# Interface edits to a nanobody against a MazG domain protein

The target was the NTP pyrophosphohydrolase MazG putative catalytic core domain-containing protein from Candidatus Woesebacteria bacterium.

Target sequence: MNNLQQIWEKQKSFQKNFFDPENISEEERIKLTKEYILSVHRELGEILNVIPWKLHRANTKEYNKEHVQEEIIDTFKFLLNICILQGLTPESFEELFYKKSEIVEKRYADEMGENSKQLKLPFIENE

Starting nanobody, numbered sequentially along the chain: DVQLVESGGGLVQPGGSLRLSCAASESISSIDVMAWYRQGPGEQRELVAVIFGSGVTLYADSVKGRFTISRDNAKNMVYLLMSNLRPEDTAVYYCNRFGKEPWGQGTQVTVSS

Here is the predicted structure of the unmutated complex.
């Protein structure tokens, strides 16, 4: 089992302490997805609270990177809950991620190919 | 930081009921996720109940149907109504912002005959 699968299974196991994500109604799925989305918004605010972006609330000394990393992980755990509720698996997540990346890369490659028929590749790359 | 103070614990016989209270030192946001945890002797702290800002609740299987979490945002209070208590519910109970520091001192619940 790869690292992404292990992370996913850990998060699913946590949720199963309260409910089985595969055996809840569509209404409950939507309701809990909305609650987790609100939780992600809250956690994003927690990241801002530990990054010195407000003068009167910023650390007057150096900020604690470990604390920032902890808050980022908290946010990611709520996002993983959303992924699980909406039927994403480690496999489909990876497939969708690379598929979307390939679409962007293919469009860029097509634009490069079309312009190379017009002679000046190096000029086009730096536009 | 929000300080949280738990109260309402005590000694109760099996089958009895208790209501735990949690007072927040500052306004708890309507979007804050609040929870009750418990820790038995020599055990790890475990999550038993969660309440979202909307009032949606989740319960661990071990307490489902017996415990009720609620919140009163106007009073900055979170509650845990425990009924049909069992000896295995004996623990220090903590109110918390879903795993975030700081933790309070907790309130002891002891269920024994």
């Amino acid at each position: 089992m790869n690292n992404l699968q292990q992370i996913w299974e850990k998060q699913k196991s946590f949720q199963k302490n309260f409910f089985d994500p595969e055996n809840i109604s569509e209404e409950e799925r939507i309701k809990l997805t909305k609650e987790y989305i609100l939780s992600v918004h809250r956690e994003l605010g927690e990241i801002l609270n530990v990054i010195p972006w407000k003068l009167h609330r910023a650390n007057t000394k150096e900020y604690n990177k470990e604390h920032v990393q902890e808050e980022i992980i908290d946010t990611f755990k709520f996002l993983l809950n959303i992924c699980i509720l909406q039927g994403l698996t480690p496999e489909s997540f990876e497939e969708l991620f690379y598929k979307k990346s390939e679409i962007v890369e293919k469009r860029y490659a097509d634009e490069m190919g079309e312009n190379s028929k017009q002679l000046k590749l190096p000029f086009i790359e730096n536009e | 930081d929000v300080q949280l103070v738990e109260s309402g614990g005590g000694l109760v016989q099996p089958g009895g009921s208790l209501r735990l209270s949690c007072a927040a030192s500052e306004s708890i946001s309507s979007i804050d996720v609040m929870a009750w945890y418990r820790q038995g002797p020599g055990e790890q702290r475990e999550l038993v109940a969660v309440i979202f800002g909307s009032g949606v609740t989740l319960y661990a299987d071990s307490v489902k149907g017996r415990f009720t979490i609620s919140r009163d945002n106007a009073k900055n209070m979170v509650y845990l109504l425990m009924s049909n208590l069992r000896p295995e519910d004996t623990a220090v109970y903590y109110c918390n912002r879903f795993g975030k520091e700081p933790w309070g001192q907790g309130t002891q619940v002891t269920v024994s005959s």

Nothing was measured in the laboratory; every structure and outcome was a computed prediction.

## Trial 1

Asp32His/Ser54Arg was predicted to stabilize the complex and was carried forward. In CDR1, Asp32 had formed a salt bridge with target Arg42, whereas His32 hydrogen-bonded to target Glu35 and lay against Leu38, Ser39 and Arg42. In CDR2, Arg54 replaced serine's hydrogen bond to Glu35 with a salt bridge. Both new side chains plausibly suited this acidic residue.

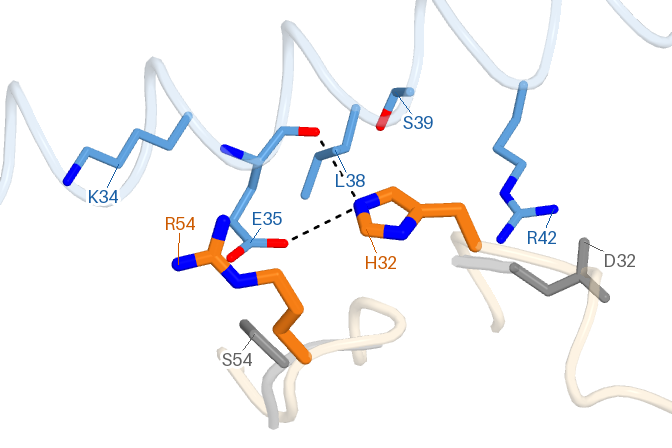
Asp32His/Ser54Arg near target Glu35 and Arg42, with old side chains gray, new ones orange and target residues blue. Only one of the repeated predictions is pictured each time, with dashes for its possible hydrogen bonds; the discussion ignores those that don't recur across predictions.

## Trial 2

Ser30Met/Leu58Arg/Lys100Arg gave a large predicted loss against the best design so far, leaving no reliable binding mode. Binder Ser30 had hydrogen-bonded through its backbone to target Arg42, Leu58 had nestled against target Phe18, Phe19 and Leu32, and Lys100 had paired with target Glu43, Glu71 and Asp74. Placing a charge in the hydrophobic patch was one possible cause.

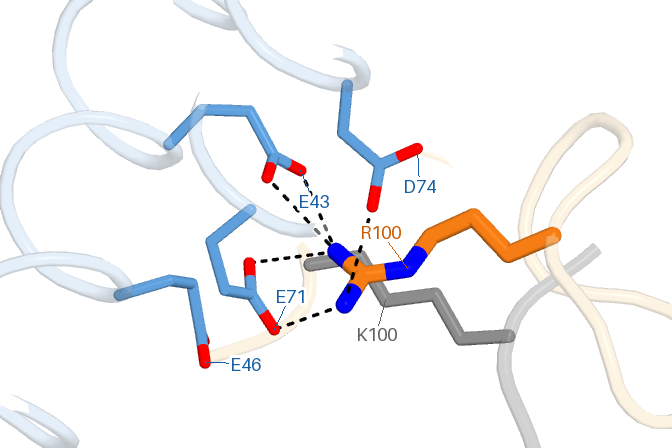
Lys100Arg beside target Glu43, Glu46, Glu71 and Asp74.

## Trial 3

The calculation favored Phe52Tyr, which was kept. Either ring at this CDR2 position rested against target Glu35 and Tyr36. Nearby, binder His32 gained a hydrogen bond to target Ser39, but binder Arg54 lost its salt bridge and approached the like-charged target Lys34. These mixed shifts did not clearly explain the gain.

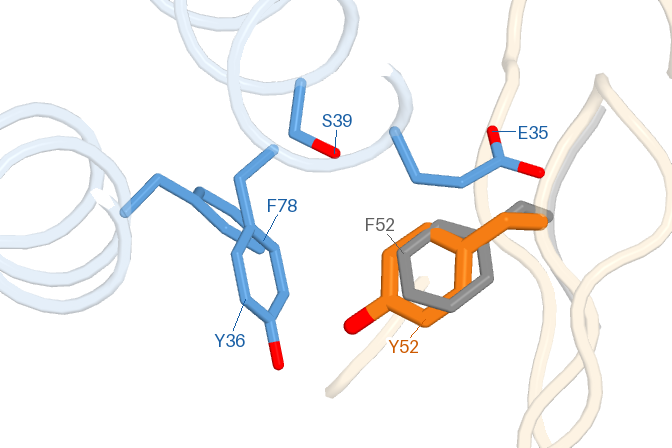
Phe52Tyr beside target Glu35, Tyr36, Ser39 and Phe78.

## Trial 4

Ser30Asn/Tyr52Arg was strongly disfavored by the calculation, and the nanobody could not be placed with confidence. Arginine may have been a poor substitute for the ring against target Glu35 and Tyr36, although the edit at binder position 30, beside target Arg42, could also have contributed.

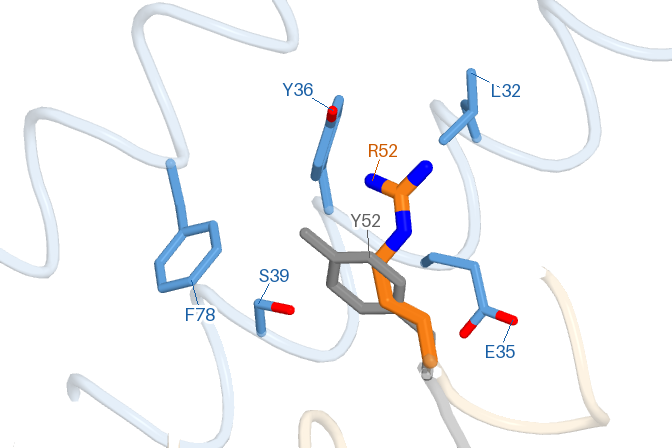
Tyr52Arg laid onto the earlier design's pose, near target Glu35 and Tyr36.

## Trial 5

Ile31Leu/Val33Met/Phe98Asn produced a predicted gain and became the best design so far. In CDR1, the longer Met33 reached target Phe78, which valine had only grazed. In CDR3, Asn98 retained contact with Phe78 and added a hydrogen bond to target Glu43, while binder residue 31 stayed peripheral. Better hydrophobic filling and the new polar bond could each have helped.

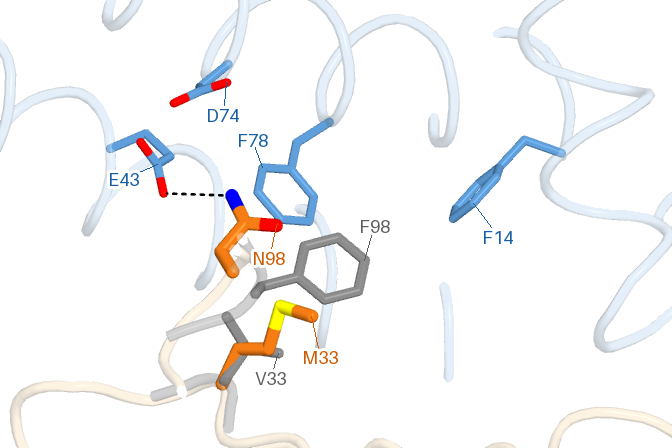
Val33Met/Phe98Asn among target Phe14, Glu43, Asp74 and Phe78.

## Trial 6

Leu31Glu/Leu58Met was predicted to destabilize the complex greatly, and no dependable pose emerged. Binder Leu31 had hardly reached target Arg42, whereas Leu58 had sat against target Phe18, Phe19 and Leu32. That patch may prefer branched leucine to flexible methionine, but the added charge could not be excluded as the cause.

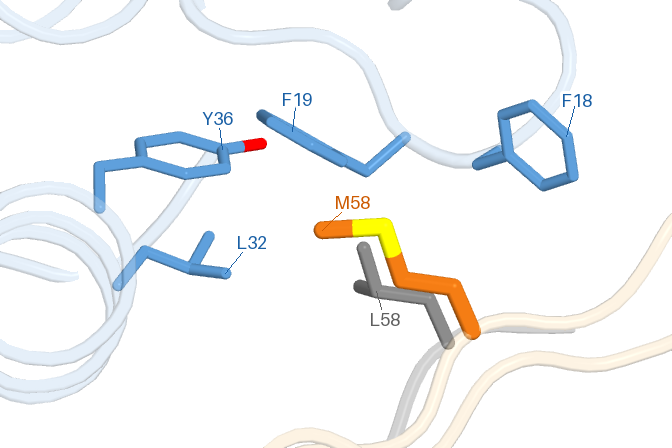
Leu58Met beside target Phe18, Phe19, Leu32 and Tyr36.

## Trial 7

Arg54Tyr/Gly55His/Leu58Asn brought a large predicted loss, with the binding geometry unresolved. Binder residues 54 and 55 had both made backbone hydrogen bonds to target Glu35. Rings might have distorted this CDR2 turn, and polar asparagine was probably ill suited to the target's hydrophobic patch.

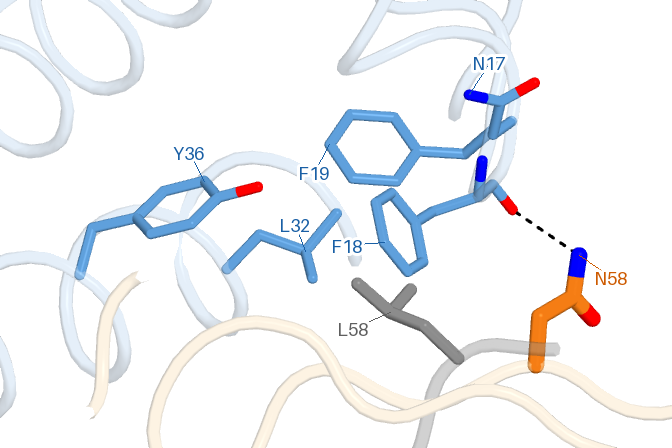
Leu58Asn near target Asn17, Phe18, Phe19 and Leu32.

## Trial 8

Tyr52Asn/Leu58Thr was heavily disfavored by the calculation, which found no convincing arrangement of the chains. Both edits put smaller, polar side chains in CDR2, presumably reducing coverage of target Tyr36 and of the surface around Phe18.

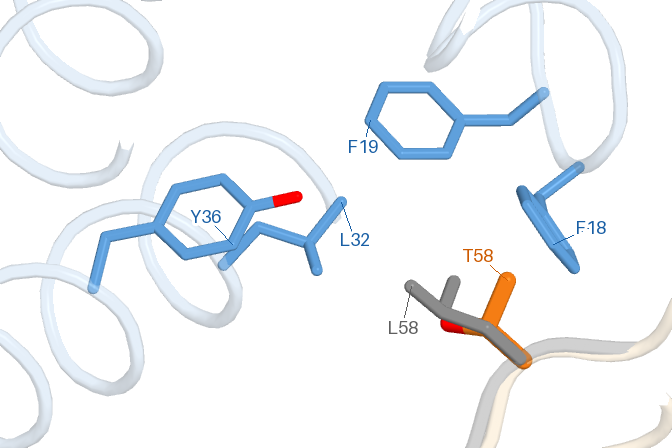
Leu58Thr laid onto the earlier design's pose, near target Phe18, Phe19 and Leu32.

## Trial 9

Tyr52Phe left the prediction essentially unchanged, so tyrosine stayed. The ring still met target Glu35 and Tyr36. Binder Arg54 regained its salt bridge to Glu35, while backbone hydrogen bonds from residues 54 and 55 disappeared. The hydroxyl's advantage in trial 3 therefore seemed to depend on the surrounding sequence.

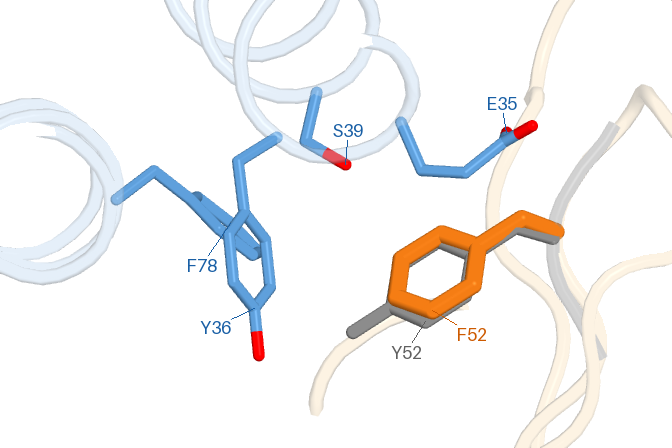
Tyr52Phe beside target Glu35, Tyr36, Ser39 and Phe78.

## Trial 10

For Gly53Phe/Asn98Asp, the predicted loss was large. Binder Asp98 gave up asparagine's hydrogen bond to target Glu43 and its contact with Phe78, instead setting a negative charge beside Glu43. Repulsion was a likely explanation, though binder Phe53, which only skimmed target Glu35, might also have strained CDR2.

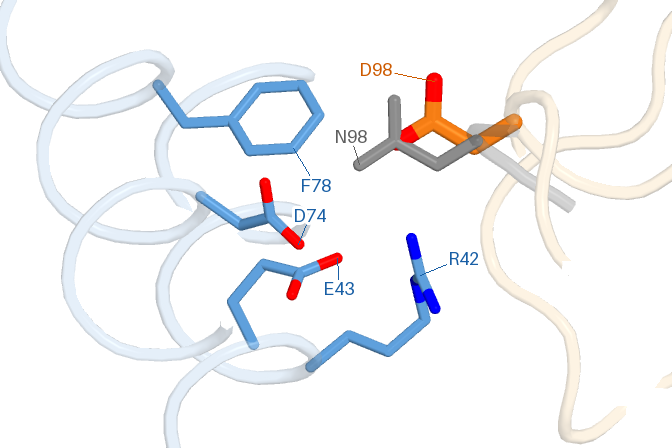
Asn98Asp among target Arg42, Glu43, Asp74 and Phe78.

## Trial 11

Tyr52Leu was predicted to destabilize the complex severely and yielded no trustworthy pose. Since phenylalanine had been tolerated, this single edit suggested that the surface at target Glu35 and Tyr36 needed a flat aromatic ring, with hydrophobicity alone being insufficient.

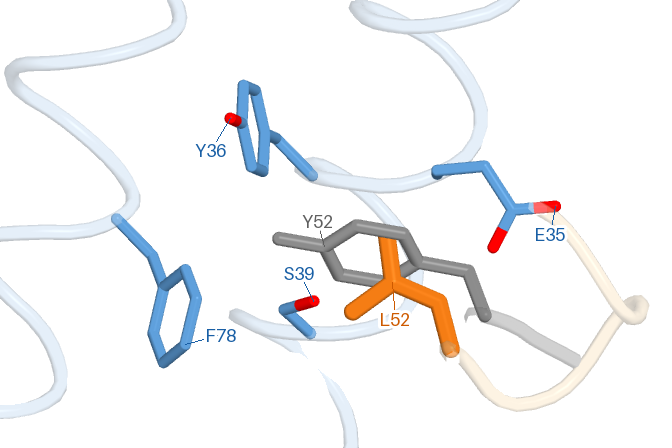
Tyr52Leu beside target Glu35, Tyr36, Ser39 and Phe78.

## Trial 12

Leu31Ile/Gly53Ala led to a large predicted loss and an uncertain placement. Binder Leu31 and Gly53 had only brushed target Arg42 and Glu35, respectively, so the contacts did not explain the result. Glycine may have permitted a loop shape unavailable to alanine or phenylalanine.

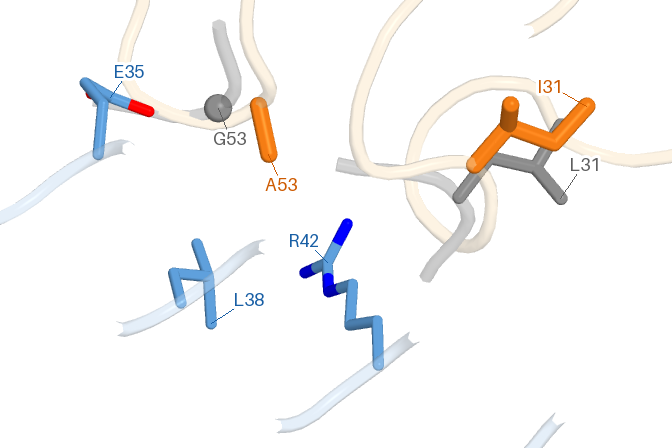
Leu31Ile/Gly53Ala near target Glu35, Leu38 and Arg42.

## Trial 13

Arg54Gly/Tyr59Gly was favored by the calculation and carried forward. Binder Gly54 kept the backbone hydrogen bond to target Glu35, shedding arginine's packing against Glu35 and Leu38 along with its positive charge near target Lys34. Relief of that repulsion may have helped. Binder residue 59 remained at the fringe of target Asn17 and Phe18, and its contribution was not isolated.

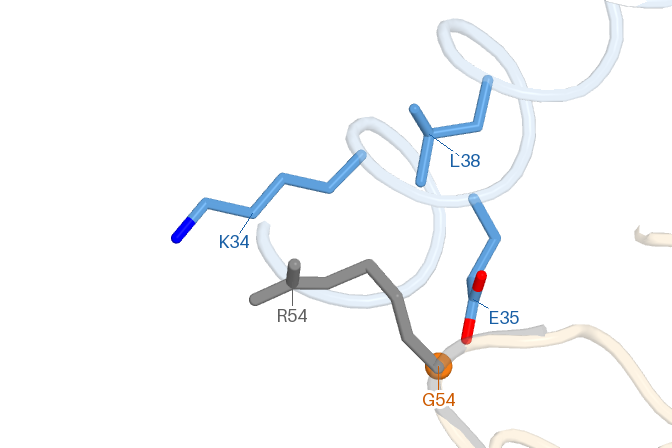
Arg54Gly beside target Lys34, Glu35 and Leu38.

## Trial 14

With Gly55Tyr/Lys100Pro, the complex was predicted to be much less stable, and no well-defined interface remained. Proline could not supply lysine's salt bridges to target Glu43, Glu71 and Asp74. Tyrosine may also have disturbed the backbone bond from binder residue 55 to target Glu35.

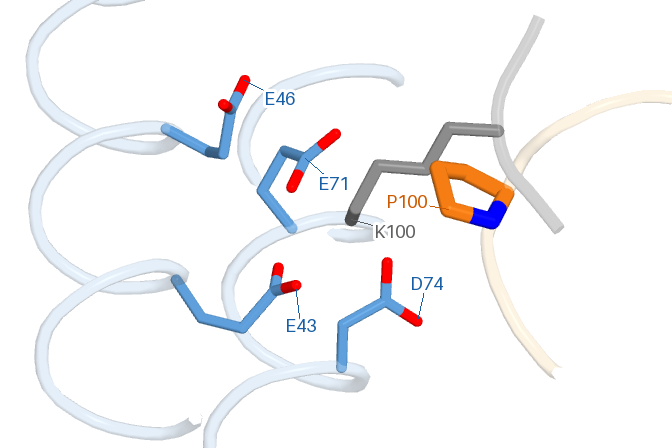
Lys100Pro beside target Glu43, Glu46, Glu71 and Asp74.

## Trial 15

Tyr52Phe, now tried on the design from trial 13, made no appreciable predicted difference and was not adopted. Ring contacts with target Glu35 and Tyr36 persisted, although binder Val56 lost touch with target Lys31. The ring again appeared to matter more than its hydroxyl.

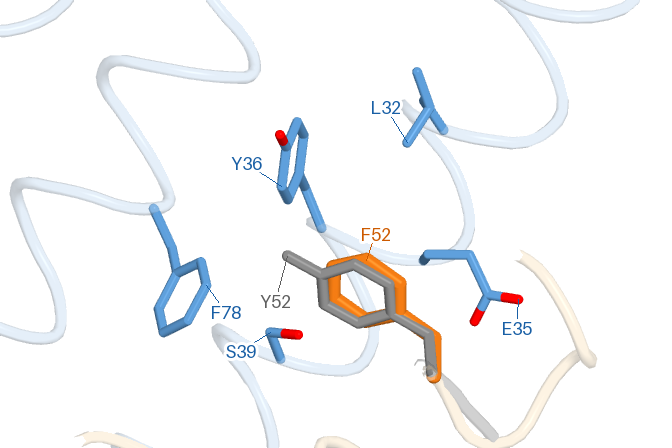
Tyr52Phe near target Leu32, Glu35 and Tyr36.

## Trial 16

His32Asp/Tyr52Phe was disfavored by the calculation. Binder Asp32 lost histidine's hydrogen bonds to target Glu35 and its packing against Leu38 and Ser39, and scarcely reached Arg42. Binder Phe52 preserved the ring contacts, making position 32 the likelier cause.

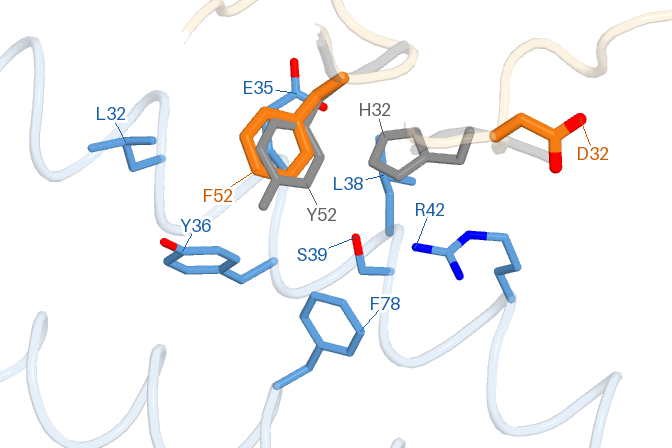
His32Asp/Tyr52Phe near target Glu35, Tyr36, Leu38, Ser39 and Arg42.

## Trial 17

Leu31Ile/His32Asp, which restored two starting residues, gave a large predicted loss. Binder Ile31 leaned on target Arg42 and Asp32 formed a salt bridge with it, but Ser30 lost its hydrogen bonds to the same arginine. The recovered contacts apparently could not replace these bonds and histidine's hold on target Glu35.

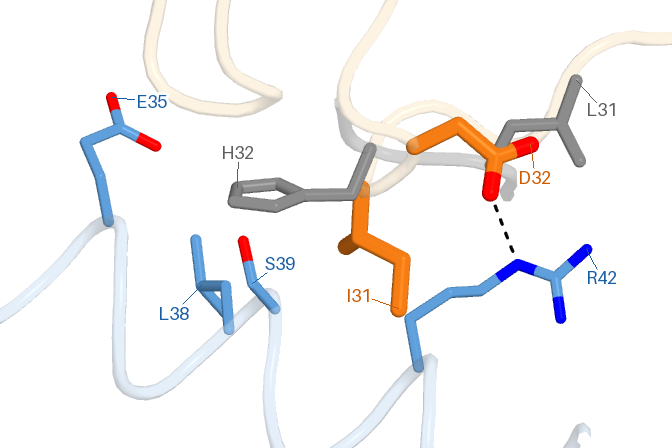
Leu31Ile/His32Asp beside target Glu35, Leu38, Ser39 and Arg42.

## Trial 18

His32Asp alone was predicted to destabilize the complex. Histidine's contacts with target Glu35, Leu38 and Ser39 vanished, and hydrogen bonding to target Arg42 shifted from binder Ser30 to Leu31 and Asn98. This isolated the value of histidine, which probably lay in its ring and its ability to donate hydrogen bonds to Glu35.

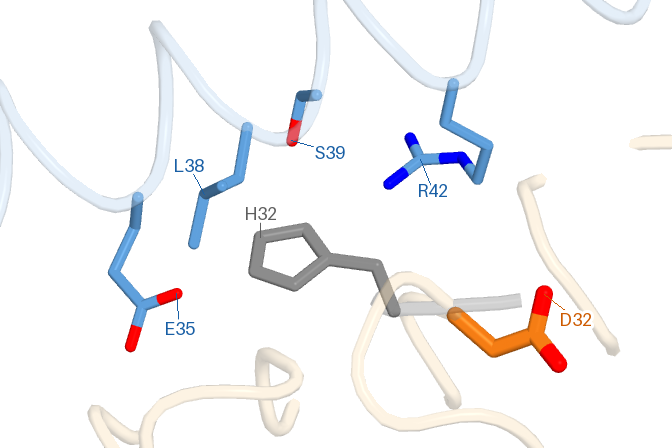
His32Asp beside target Glu35, Leu38, Ser39 and Arg42.

## Final design and target preferences

The best design overall came from trial 13 and carried Ile31Leu/Asp32His/Val33Met/Phe52Tyr/Ser54Gly/Tyr59Gly/Phe98Asn. It showed a large predicted gain over the start, with a confidently modelled interface.

Final sequence: DVQLVESGGGLVQPGGSLRLSCAASESISSLHMMAWYRQGPGEQRELVAVIYGGGVTLGADSVKGRFTISRDNAKNMVYLLMSNLRPEDTAVYYCNRNGKEPWGQGTQVTVSS

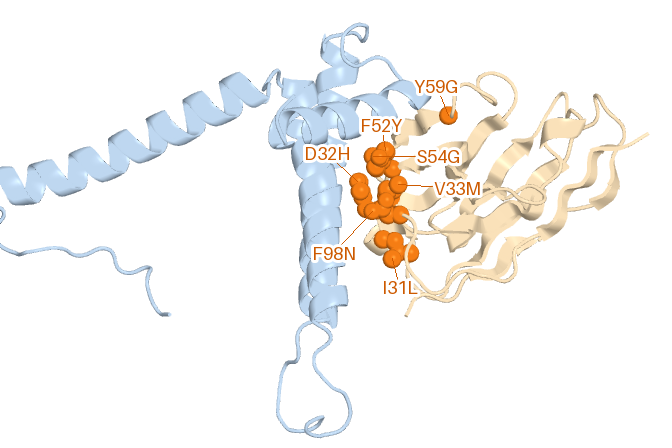
The whole final complex, with the target pale blue, the binder pale orange and side chains that differ from the start as orange spheres.

The predictions favored a binder that surrounded target Glu35 with His32, an aromatic ring at position 52 and backbone hydrogen bonds from residues 54 to 56. Hydrophobic binder residues covered the target's phenylalanines: Leu58 at Phe18 and Phe19, framework Leu47 at Phe14 and Phe18, and Met33 at Phe78. In CDR3, positive Lys100 met target Glu43, Glu71 and Asp74, Arg97 paired with Glu46, and neutral Asn98 bonded to Glu43. Binder Glu26 and Ser30 engaged target Arg42.

The clearest edits to avoid in the predictions were aspartate at binder position 32 and loss of the ring at 52. Designs that replaced Leu58, Lys100, Ser30, Gly53 or Gly55, or put an acid at 98, were also strongly disfavored, although those edits were only tested in combination.